# Fitting a minibinder to the ferric uptake regulation protein

The surface this binder covers is a patch of helices and loops near the N-terminus of the ferric uptake regulation protein from Alphaproteobacteria, mixing hydrophobic side chains with positive charges. The binder has 88 residues and docks mainly through its second and third helices.

Target: MQNIQINNEPRINRICIMGMLRRKDIKLTKQRVALASLLFNLPSGHVTAEELHDETKRNELKISLATVYNTLNHFADNGLIKTLQVDNQKTFFDTNTDHHYHYKYKDKLQDIRISDLEIKYNPKSVPEGKKVASIDIVINLRDE

Starting binder: SKKEELKELAKRLRKLLRELIKSLKKVYKYAPKKDRKKKAKEALNEFENKAEKVIKKALDDDEAMKVIDKIVKEIFKKLSKLLKKLKQ

Co-folded model of the target and the binder:
Amino acid sequence: MQNIQINNEPRINRICIMGMLRRKDIKLTKQRVALASLLFNLPSGHVTAEELHDETKRNELKISLATVYNTLNHFADNGLIKTLQVDNQKTFFDTNTDHHYHYKYKDKLQDIRISDLEIKYNPKSVPEGKKVASIDIVINLRDE
Amino acid sequence: SKKEELKELAKRLRKLLRELIKSLKKVYKYAPKKDRKKKAKEALNEFENKAEKVIKKALDDDEAMKVIDKIVKEIFKKLSKLLKKLKQ
């Protein structure tokens, strides 16, 4: 019996979770409400499908890894969360849908404060007929 | 029966919604402007707490979730319409 509590944030009840889903036109099902409730009550805003699947096991929910993955992608397709492709091998799901950047250390992501990062690029380097849609940055960390 | 249980679930949730709507109307009509946001939030919290208790045993049942989904859609539709009317 593992209970991961968000010590710094209030627990989000299931009615609020259902409202979040319906605001994104996501039809409510037992599995979707259960997964969203776990996801949005995790202490970290970044999770892989495997980590969320481990949480389902800790909470005695019988939901397959495939269903977790498909549900997370459905949530991302509807704008409830974002997907992050940090490298070829791992997709992270981010409950913070505001645009921001990350530190990466091993298999963990951490948000970078806007004040900690200064980005310069030459606007003239943008290919003709194109404009910048977004800039995504991951800073990889390692032990000293 | 299962059908009667689902009807009772819907009935209880709709009753809670009606109580919320009544409370919000009273807040926006009678409460001072400085207190409206706080009192509306209190009414919403009360609704959320009561609704949580009503749905708790139904969350493991696919048929009950269909009923809940329908009612949550109704809640958003009615609250959106109400807030639009009250802010005129």
């Amino acid at each position: 019996m593992q209970n991961i509590q968000i010590n710094n944030e209030p627990r989000i009840n299931r009615i609020c979770i259902m409202g979040m889903l319906r605001r994104k036109d996501i039809k409510l099902t037992k599995q979707r409400v259960a997964l969203a409730s776990l996801l949005f009550n995790l202490p970290s805003g970044h999770v892989t499908a495997e980590e969320l699947h481990d949480e389902t096991k800790r909470n005695e929910l019988k939901i397959s890894l495939a269903t977790v993955y498909n549900t997370l992608n459905h949530f991302a397709d509807n704008g409830l969360i974002k997907t992050l492709q940090v490298d070829n091998q791992k997709t992270f799901f981010d409950t913070n849908t505001d645009h921001h950047y990350h530190y990466k250390y091993k298999d963990k992501l951490q948000d970078i404060r806007i004040s900690d990062l200064e980005i310069k690029y030459n606007p003239k380097s943008v290919p003709e007929g194109k404009k910048v849609a977004s800039i995504d940055i991951v800073i990889n960390l390692r032990d000293e | 029966s299962k059908k009667e249980e689902l009807k009772e679930l819907a009935k209880r949730l709709r009753k809670l919604l009606r109580e919320l709507i009544k409370s919000l109307k009273k807040v926006y009509k009678y409460a001072p402007k400085k207190d409206r946001k706080k009192k509306a939030k209190e009414a919403l919290n009360e609704f959320e707490n009561k609704a949580e208790k009503v749905i708790k045993k139904a969350l493991d049942d696919d048929e009950a979730m269909k009923v809940i989904d329908k009612i949550v859609k109704e809640i958003f539709k009615k609250l959106s319409k109400l807030l639009k009317k009250l802010k005129q």

All structures and binding changes here are computed predictions, not measurements. Each round applies several swaps to the current lead, the best design so far. Swapped residues always belong to the binder.

## Round 1

What do E52->K, L59->F, D60->L and K73->R do to the starting binder?

Result: Predicted binding is much weaker, with no reliable pose. In helix 2, E52 forms a salt bridge with target R14, which L59 also touches. Lysine may turn that attraction into repulsion.

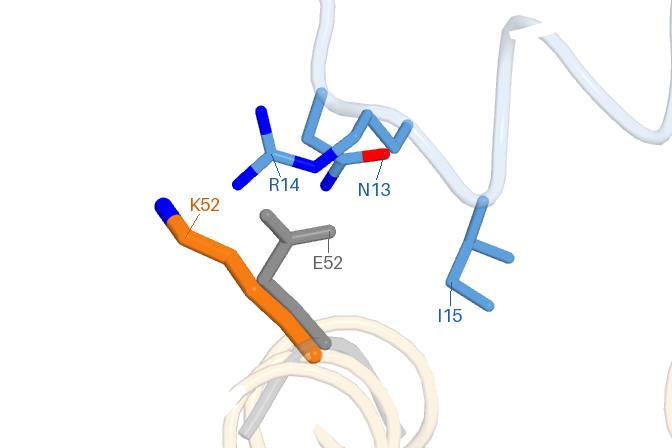
E52->K overlaid near target N13, R14 and I15, with the old side chain gray, the new one orange and the target blue. The close-ups each come from a single predicted structure, whose polar contacts are dashed; only those that persist from model to model count as bonds in the text.

## Round 2

How do D61->Y, I68->Y and K73->Q fare?

Result: They are expected to hurt badly, and the binder's placement becomes uncertain. In helix 3, I68 rests against target M18, where a tyrosine may be too bulky.

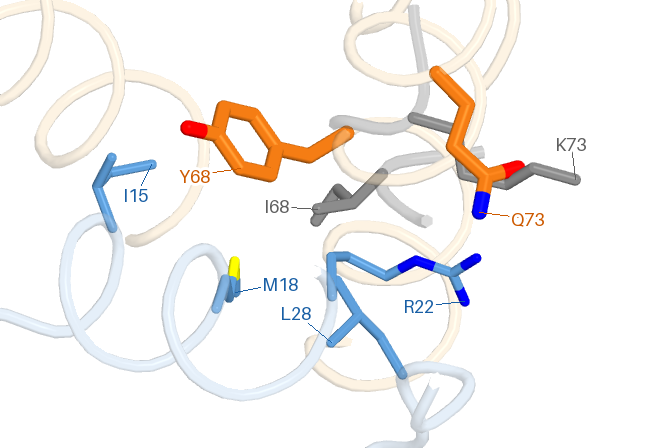
I68->Y and K73->Q overlaid near target M18 and R22.

## Round 3

What about A51->V, D60->W and I68->R?

Result: The set is predicted to be very harmful, leaving no dependable pose. A51 sits against target I15, which valine could crowd, while arginine brings a charge to the hydrophobic contact with target M18.

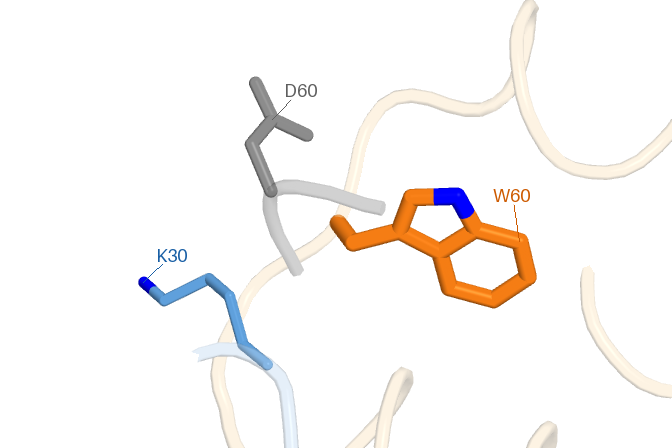
D60->W overlaid near target K30.

## Round 4

What follows from E52->Q, I68->R and F76->L?

Result: Predicted binding drops sharply, and docking is unresolved. Besides repeating the arginine at 68, this removes the charge paired with target R14 and shrinks the side chain lying over target G19 and R23.

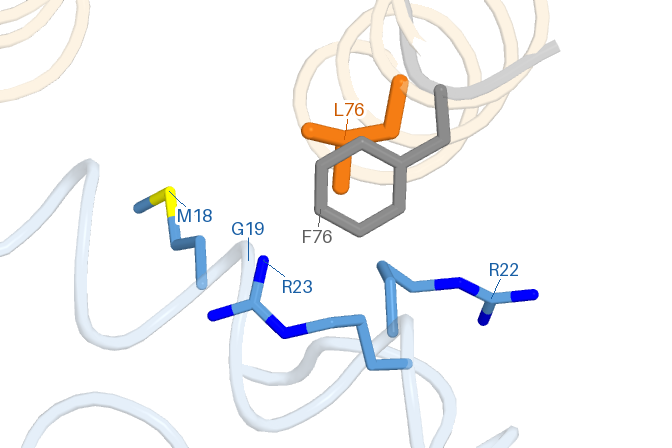
F76->L overlaid near target G19, R22 and R23.

## Round 5

How does the binder take E48->V, E52->P and K87->Q?

Result: These swaps are predicted to strengthen binding, and all enter the current lead. P52 trades the salt bridge with target R14 for packing on I15, so that bridge appears dispensable. V48 only grazes the target, and Q87 makes no lasting contact.

Binder F47 also reaches target I15 and D69 reaches K27, while I68 and V72 let go of M18. A more hydrophobic face around I15 may explain the gain.

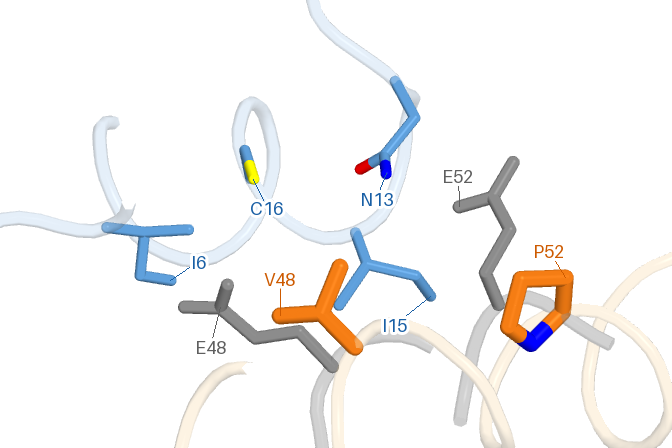
Overlay of E48->V and E52->P near target N13, I15 and C16.

## Round 6

Next come P52->Y, D69->R and L83->E. What happens?

Result: They are predicted to diminish binding greatly, and no clear pose emerges. In helix 3, D69 pairs with target R22 and hydrogen-bonds to the backbone of L28. Arginine there would probably repel R22.

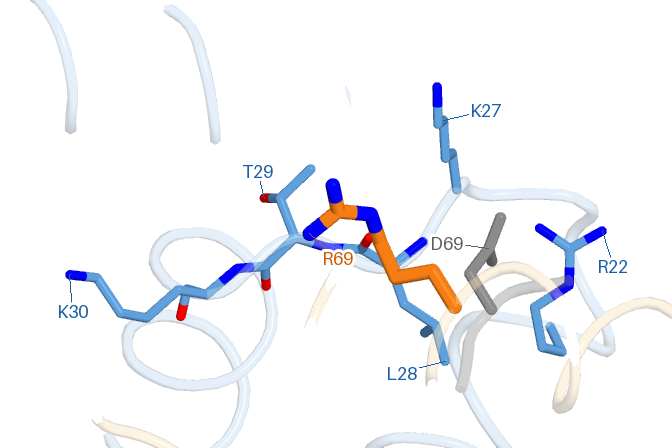
D69->R overlaid near target R22, K27 and L28.

## Round 7

What is the effect of K41->F, A51->P, P52->L and D69->L?

Result: Predicted binding is far weaker, without a trustworthy pose. Leucine cannot make the polar bonds of D69, and proline at 51 may distort helix 2 where it meets target I15.

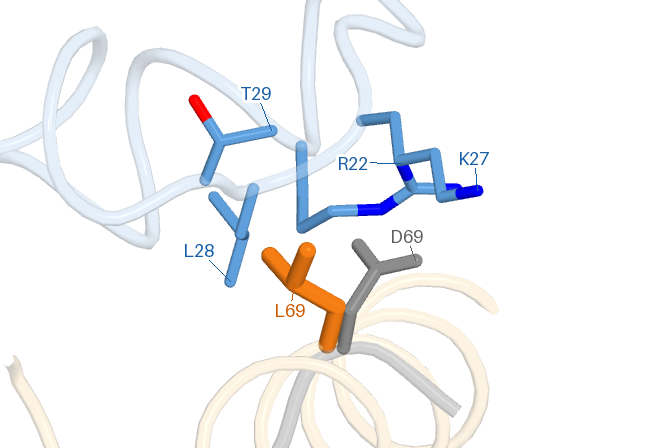
D69->L overlaid near target R22, K27 and L28.

## Round 8

Where do D62->L, D69->S and F76->Y lead?

Result: The trio is expected to hurt considerably, and the pose is left in doubt. It removes the acids beside target K30 and R22, plausibly a poor match for this positively charged surface.

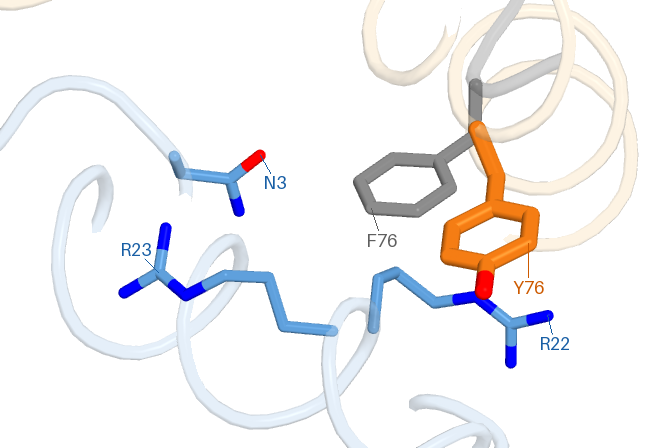
F76->Y overlaid near target R22 and R23.

## Round 9

And N45->L, D69->V and F76->D?

Result: This combination is predicted to weaken binding severely, with no settled placement. Valine cannot pair with target R22, and aspartate lacks the broad ring that F76 lays against R22 and R23.

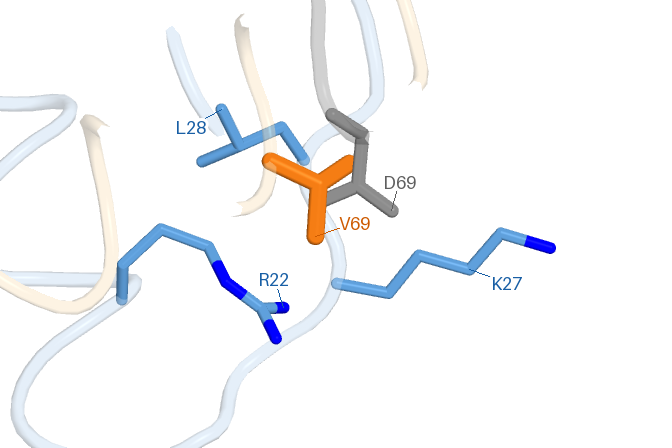
D69->V overlaid near target R22, K27 and L28.

## Round 10

What comes of F47->Y, D60->E and K73->Y?

Result: Predicted binding falls steeply, and no pose is convincing. F47 touches target I15, and K73 lies along R22 despite their matching charges. The tyrosines may fit poorly, but the contacts don't settle it.

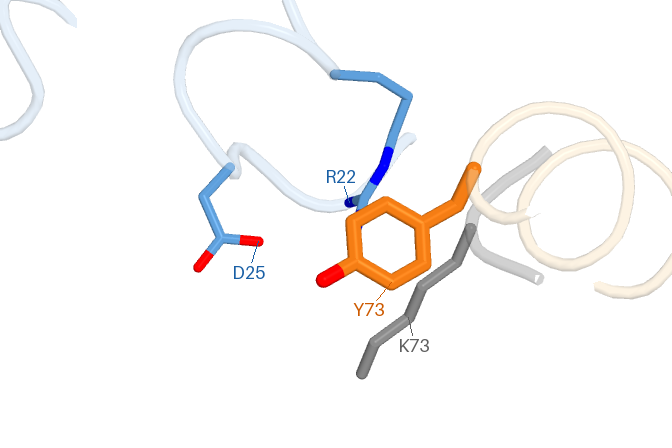
K73->Y overlaid near target R22 and D25.

## Round 11

How do P52->N, V54->A, D60->E and M65->Y play out?

Result: They are expected to help, and the current lead takes all four. The pose shifts. N52 leaves target I15 to touch N13 and hydrogen-bond to the backbone of R14. In the loop, E60 bonds through its backbone to target K30, which D60 only brushed. A54 has no steady contact.

In helix 3, Y65 keeps methionine's contacts with target L28, T29 and V33 and exchanges M18 for K30, a spread that suits a broad ring. Binder I68 and V72 regain M18, while F47 leaves I15. No single swap can take the credit.

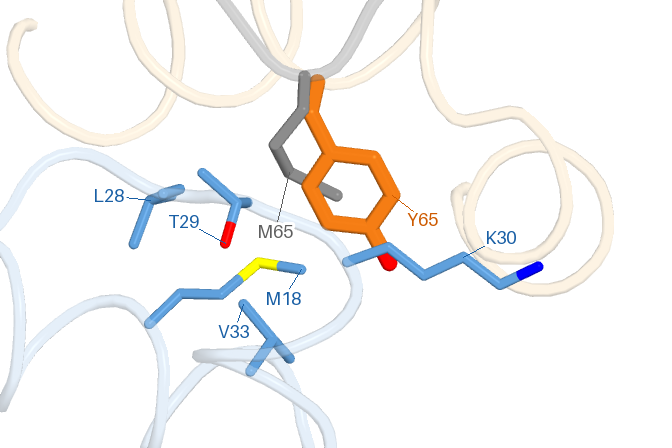
M65->Y among target M18, L28, T29, K30 and V33.

## Round 12

What do I55->W, D62->W and V72->W bring?

Result: They are predicted to be highly harmful, and docking becomes unreliable. I55 fits against target I15 and M18, and V72 against M18, R22 and L28. Tryptophan probably overfills these spaces.

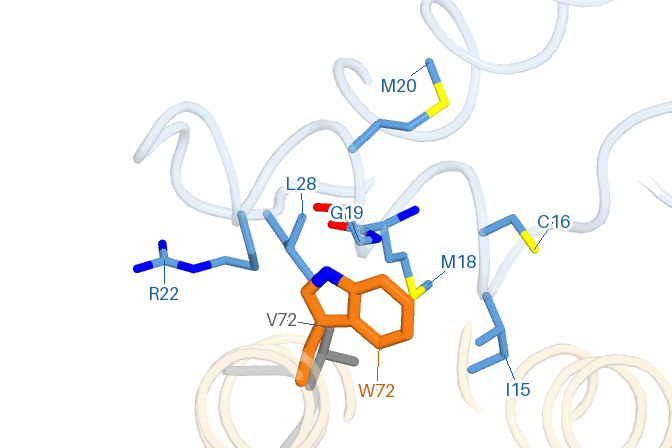
V72->W overlaid near target M18, R22 and L28.

## Round 13

What changes with K38->R, K57->P and S80->E?

Result: The set is predicted to boost binding and joins the current lead. None of these positions, the first two in helix 2 and the last in helix 3, holds a steady target contact before or after. The contacts don't explain the gain.

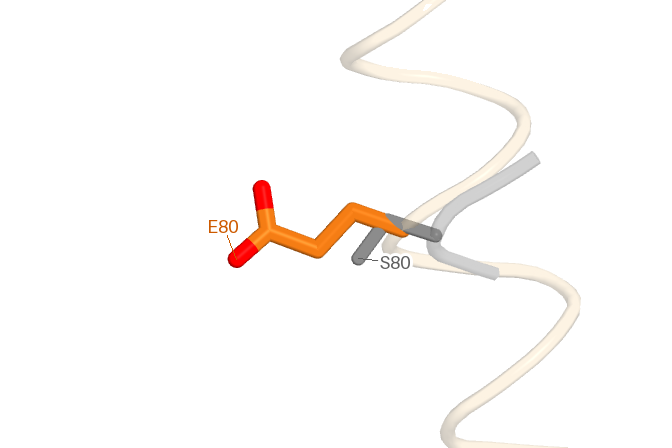
S80->E, with no target residue close enough to draw.

## Round 14

How does helix 3 respond to Y65->V, I68->Y and V72->Y?

Result: Predicted binding is much weaker, with no credible pose. Valine likely cannot span target L28 through V33 as Y65 does, and the new rings may crowd M18.

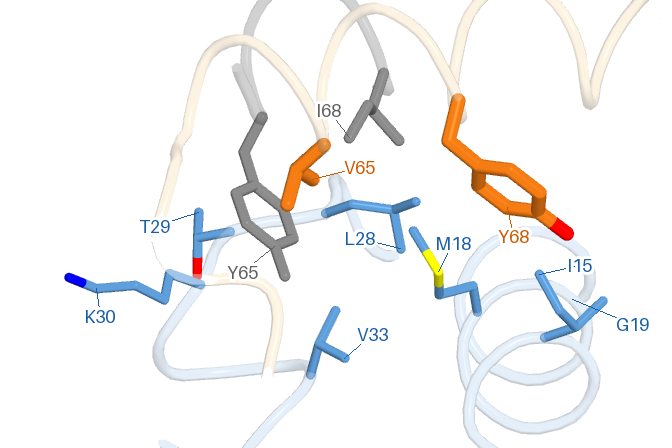
Y65->V and I68->Y near target M18, L28 and V33.

## Round 15

What about D62->N, Y65->I and K73->R?

Result: These are expected to hurt a great deal. N62 gains a hydrogen bond to the backbone of target K30, but I65 reaches neither K30 nor V33. R73 remains beside target R22, while binder D69 loses its backbone bond to L28. Reduced coverage may outweigh the new bond.

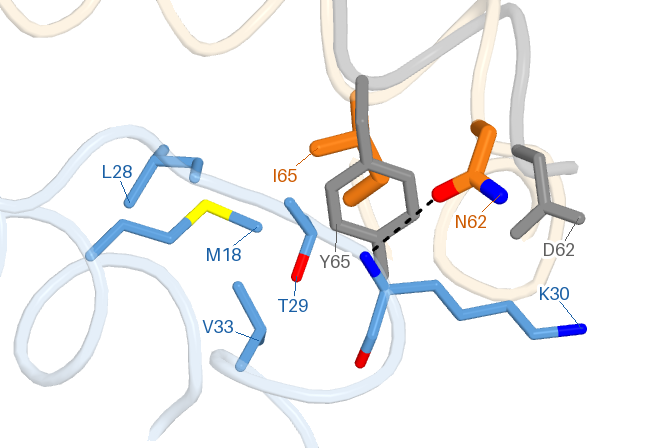
Y65->I and D62->N near target L28, K30 and V33.

## Round 16

How do N52->H, I68->S, D69->S and K73->R turn out?

Result: They are predicted to diminish binding sharply, leaving the pose undetermined. The serines remove hydrophobic bulk at target M18 and the charge facing R22, and either loss could matter.

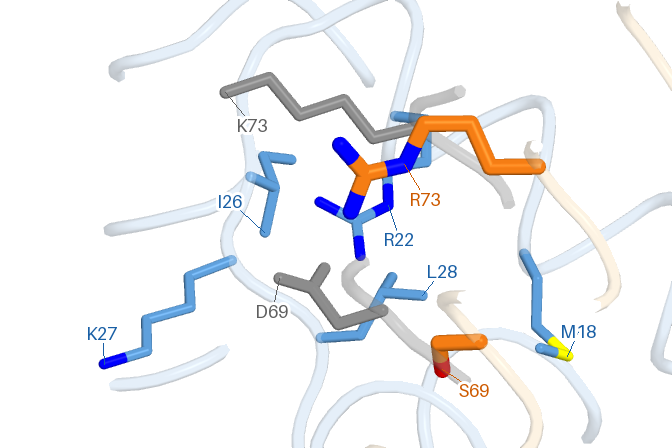
D69->S and K73->R near target R22, K27 and L28.

## Round 17

What follows A51->T, N52->I, E60->D and Y65->F?

Result: Predicted binding is far weaker. T51 still touches target I15, and F65 keeps tyrosine's contacts while adding M18. However, I52 cannot bond to the backbone of target R14, and the shorter D60 lacks E60's salt bridge with K30. Binder V48, I55 and L59 lose contacts too, suggesting helix 2 sits less snugly.

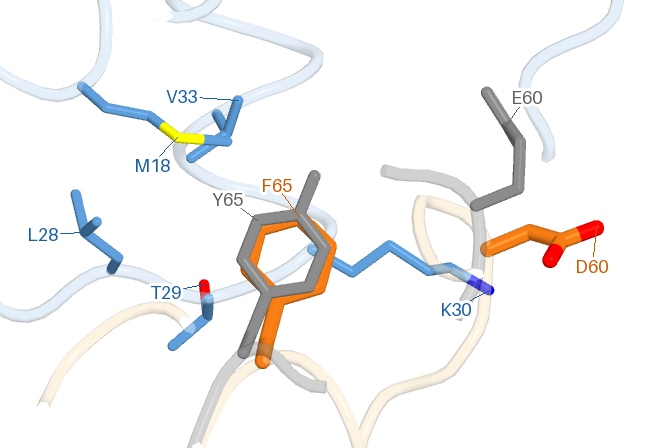
Y65->F and E60->D near target M18, L28 and K30.

## Round 18

What happens with E60->D, D69->Y and K73->R?

Result: The swaps are predicted to weaken binding greatly. This time D60 keeps the salt bridge with target K30 but loses the backbone bond. Y69 touches target R22, K27 and L28 without aspartate's polar bonds, and R73 stays near R22. Packing alone seems a poor substitute.

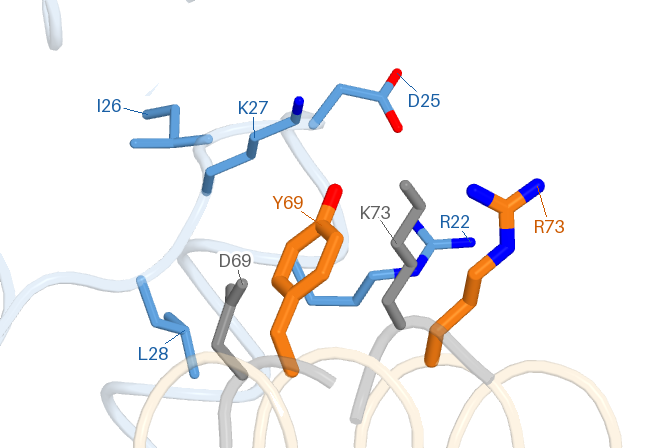
D69->Y and K73->R near target R22, K27 and L28.

## Round 19

How do D69->S, F76->Y and K85->E fare?

Result: They are expected to hurt substantially. S69 hydrogen-bonds to target R22 but gives up the salt bridge and the L28 backbone bond, a likely cost. Y76 adds contact with target R23, E85 stays clear, and binder E60 loses its backbone bond to K30.

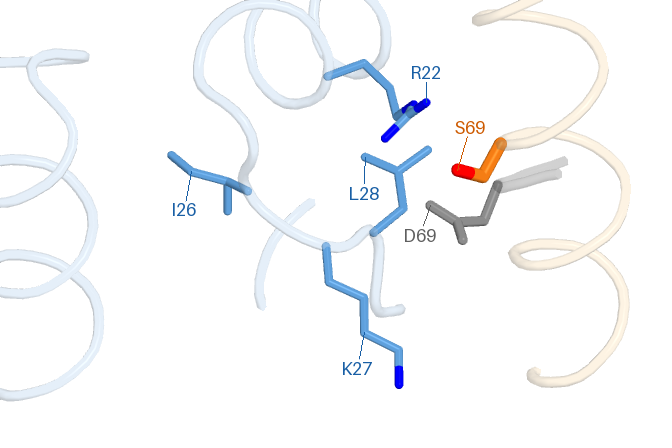
D69->S near target R22, K27 and L28.

## The final design

The best design comes from round 13 and carries the swaps of rounds 5, 11 and 13, with N52 replacing the interim proline. Its predicted binding is far stronger than at the start, and its modelled interface is confident.

Final binder: SKKEELKELAKRLRKLLRELIKSLKKVYKYAPKKDRKRKAKEALNEFVNKANKAIKPALEDDEAYKVIDKIVKEIFKKLEKLLKKLQQ

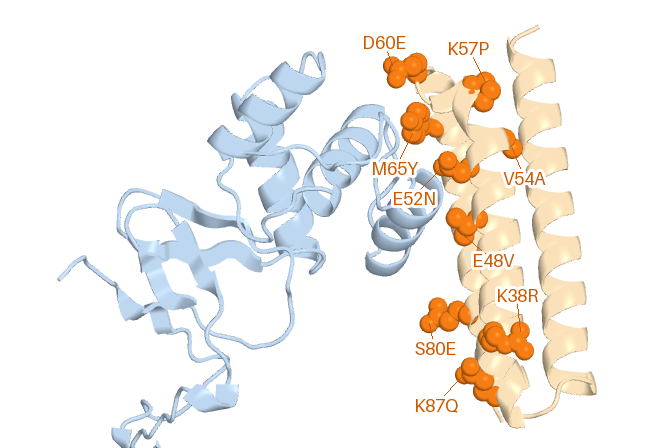
The final complex, with the target pale blue, the binder pale orange and side chains changed from the start as orange spheres.

## What this target wants

Because swaps always came in groups, preferences at single positions are inferences. The predictions favor compact hydrophobic side chains in the middle: binder A51, I55, I68 and V72 around target I15 and M18. Binder V48, L59 and F76 extend that packing to target C16, R14 and G19, while a broad ring such as Y65 covers L28 through V33.

Around this center, they favor polar anchors: binder D69 for target R22 and the L28 backbone, E60 for K30, and N52 for the R14 backbone.

They argue against large rings at 55, 68 and 72, charge at 68, smaller branched residues at 65, and replacing D69. Every variant that changed D69 or K73 has much weaker predicted binding, though the contacts offer no clear reason to prefer lysine at 73.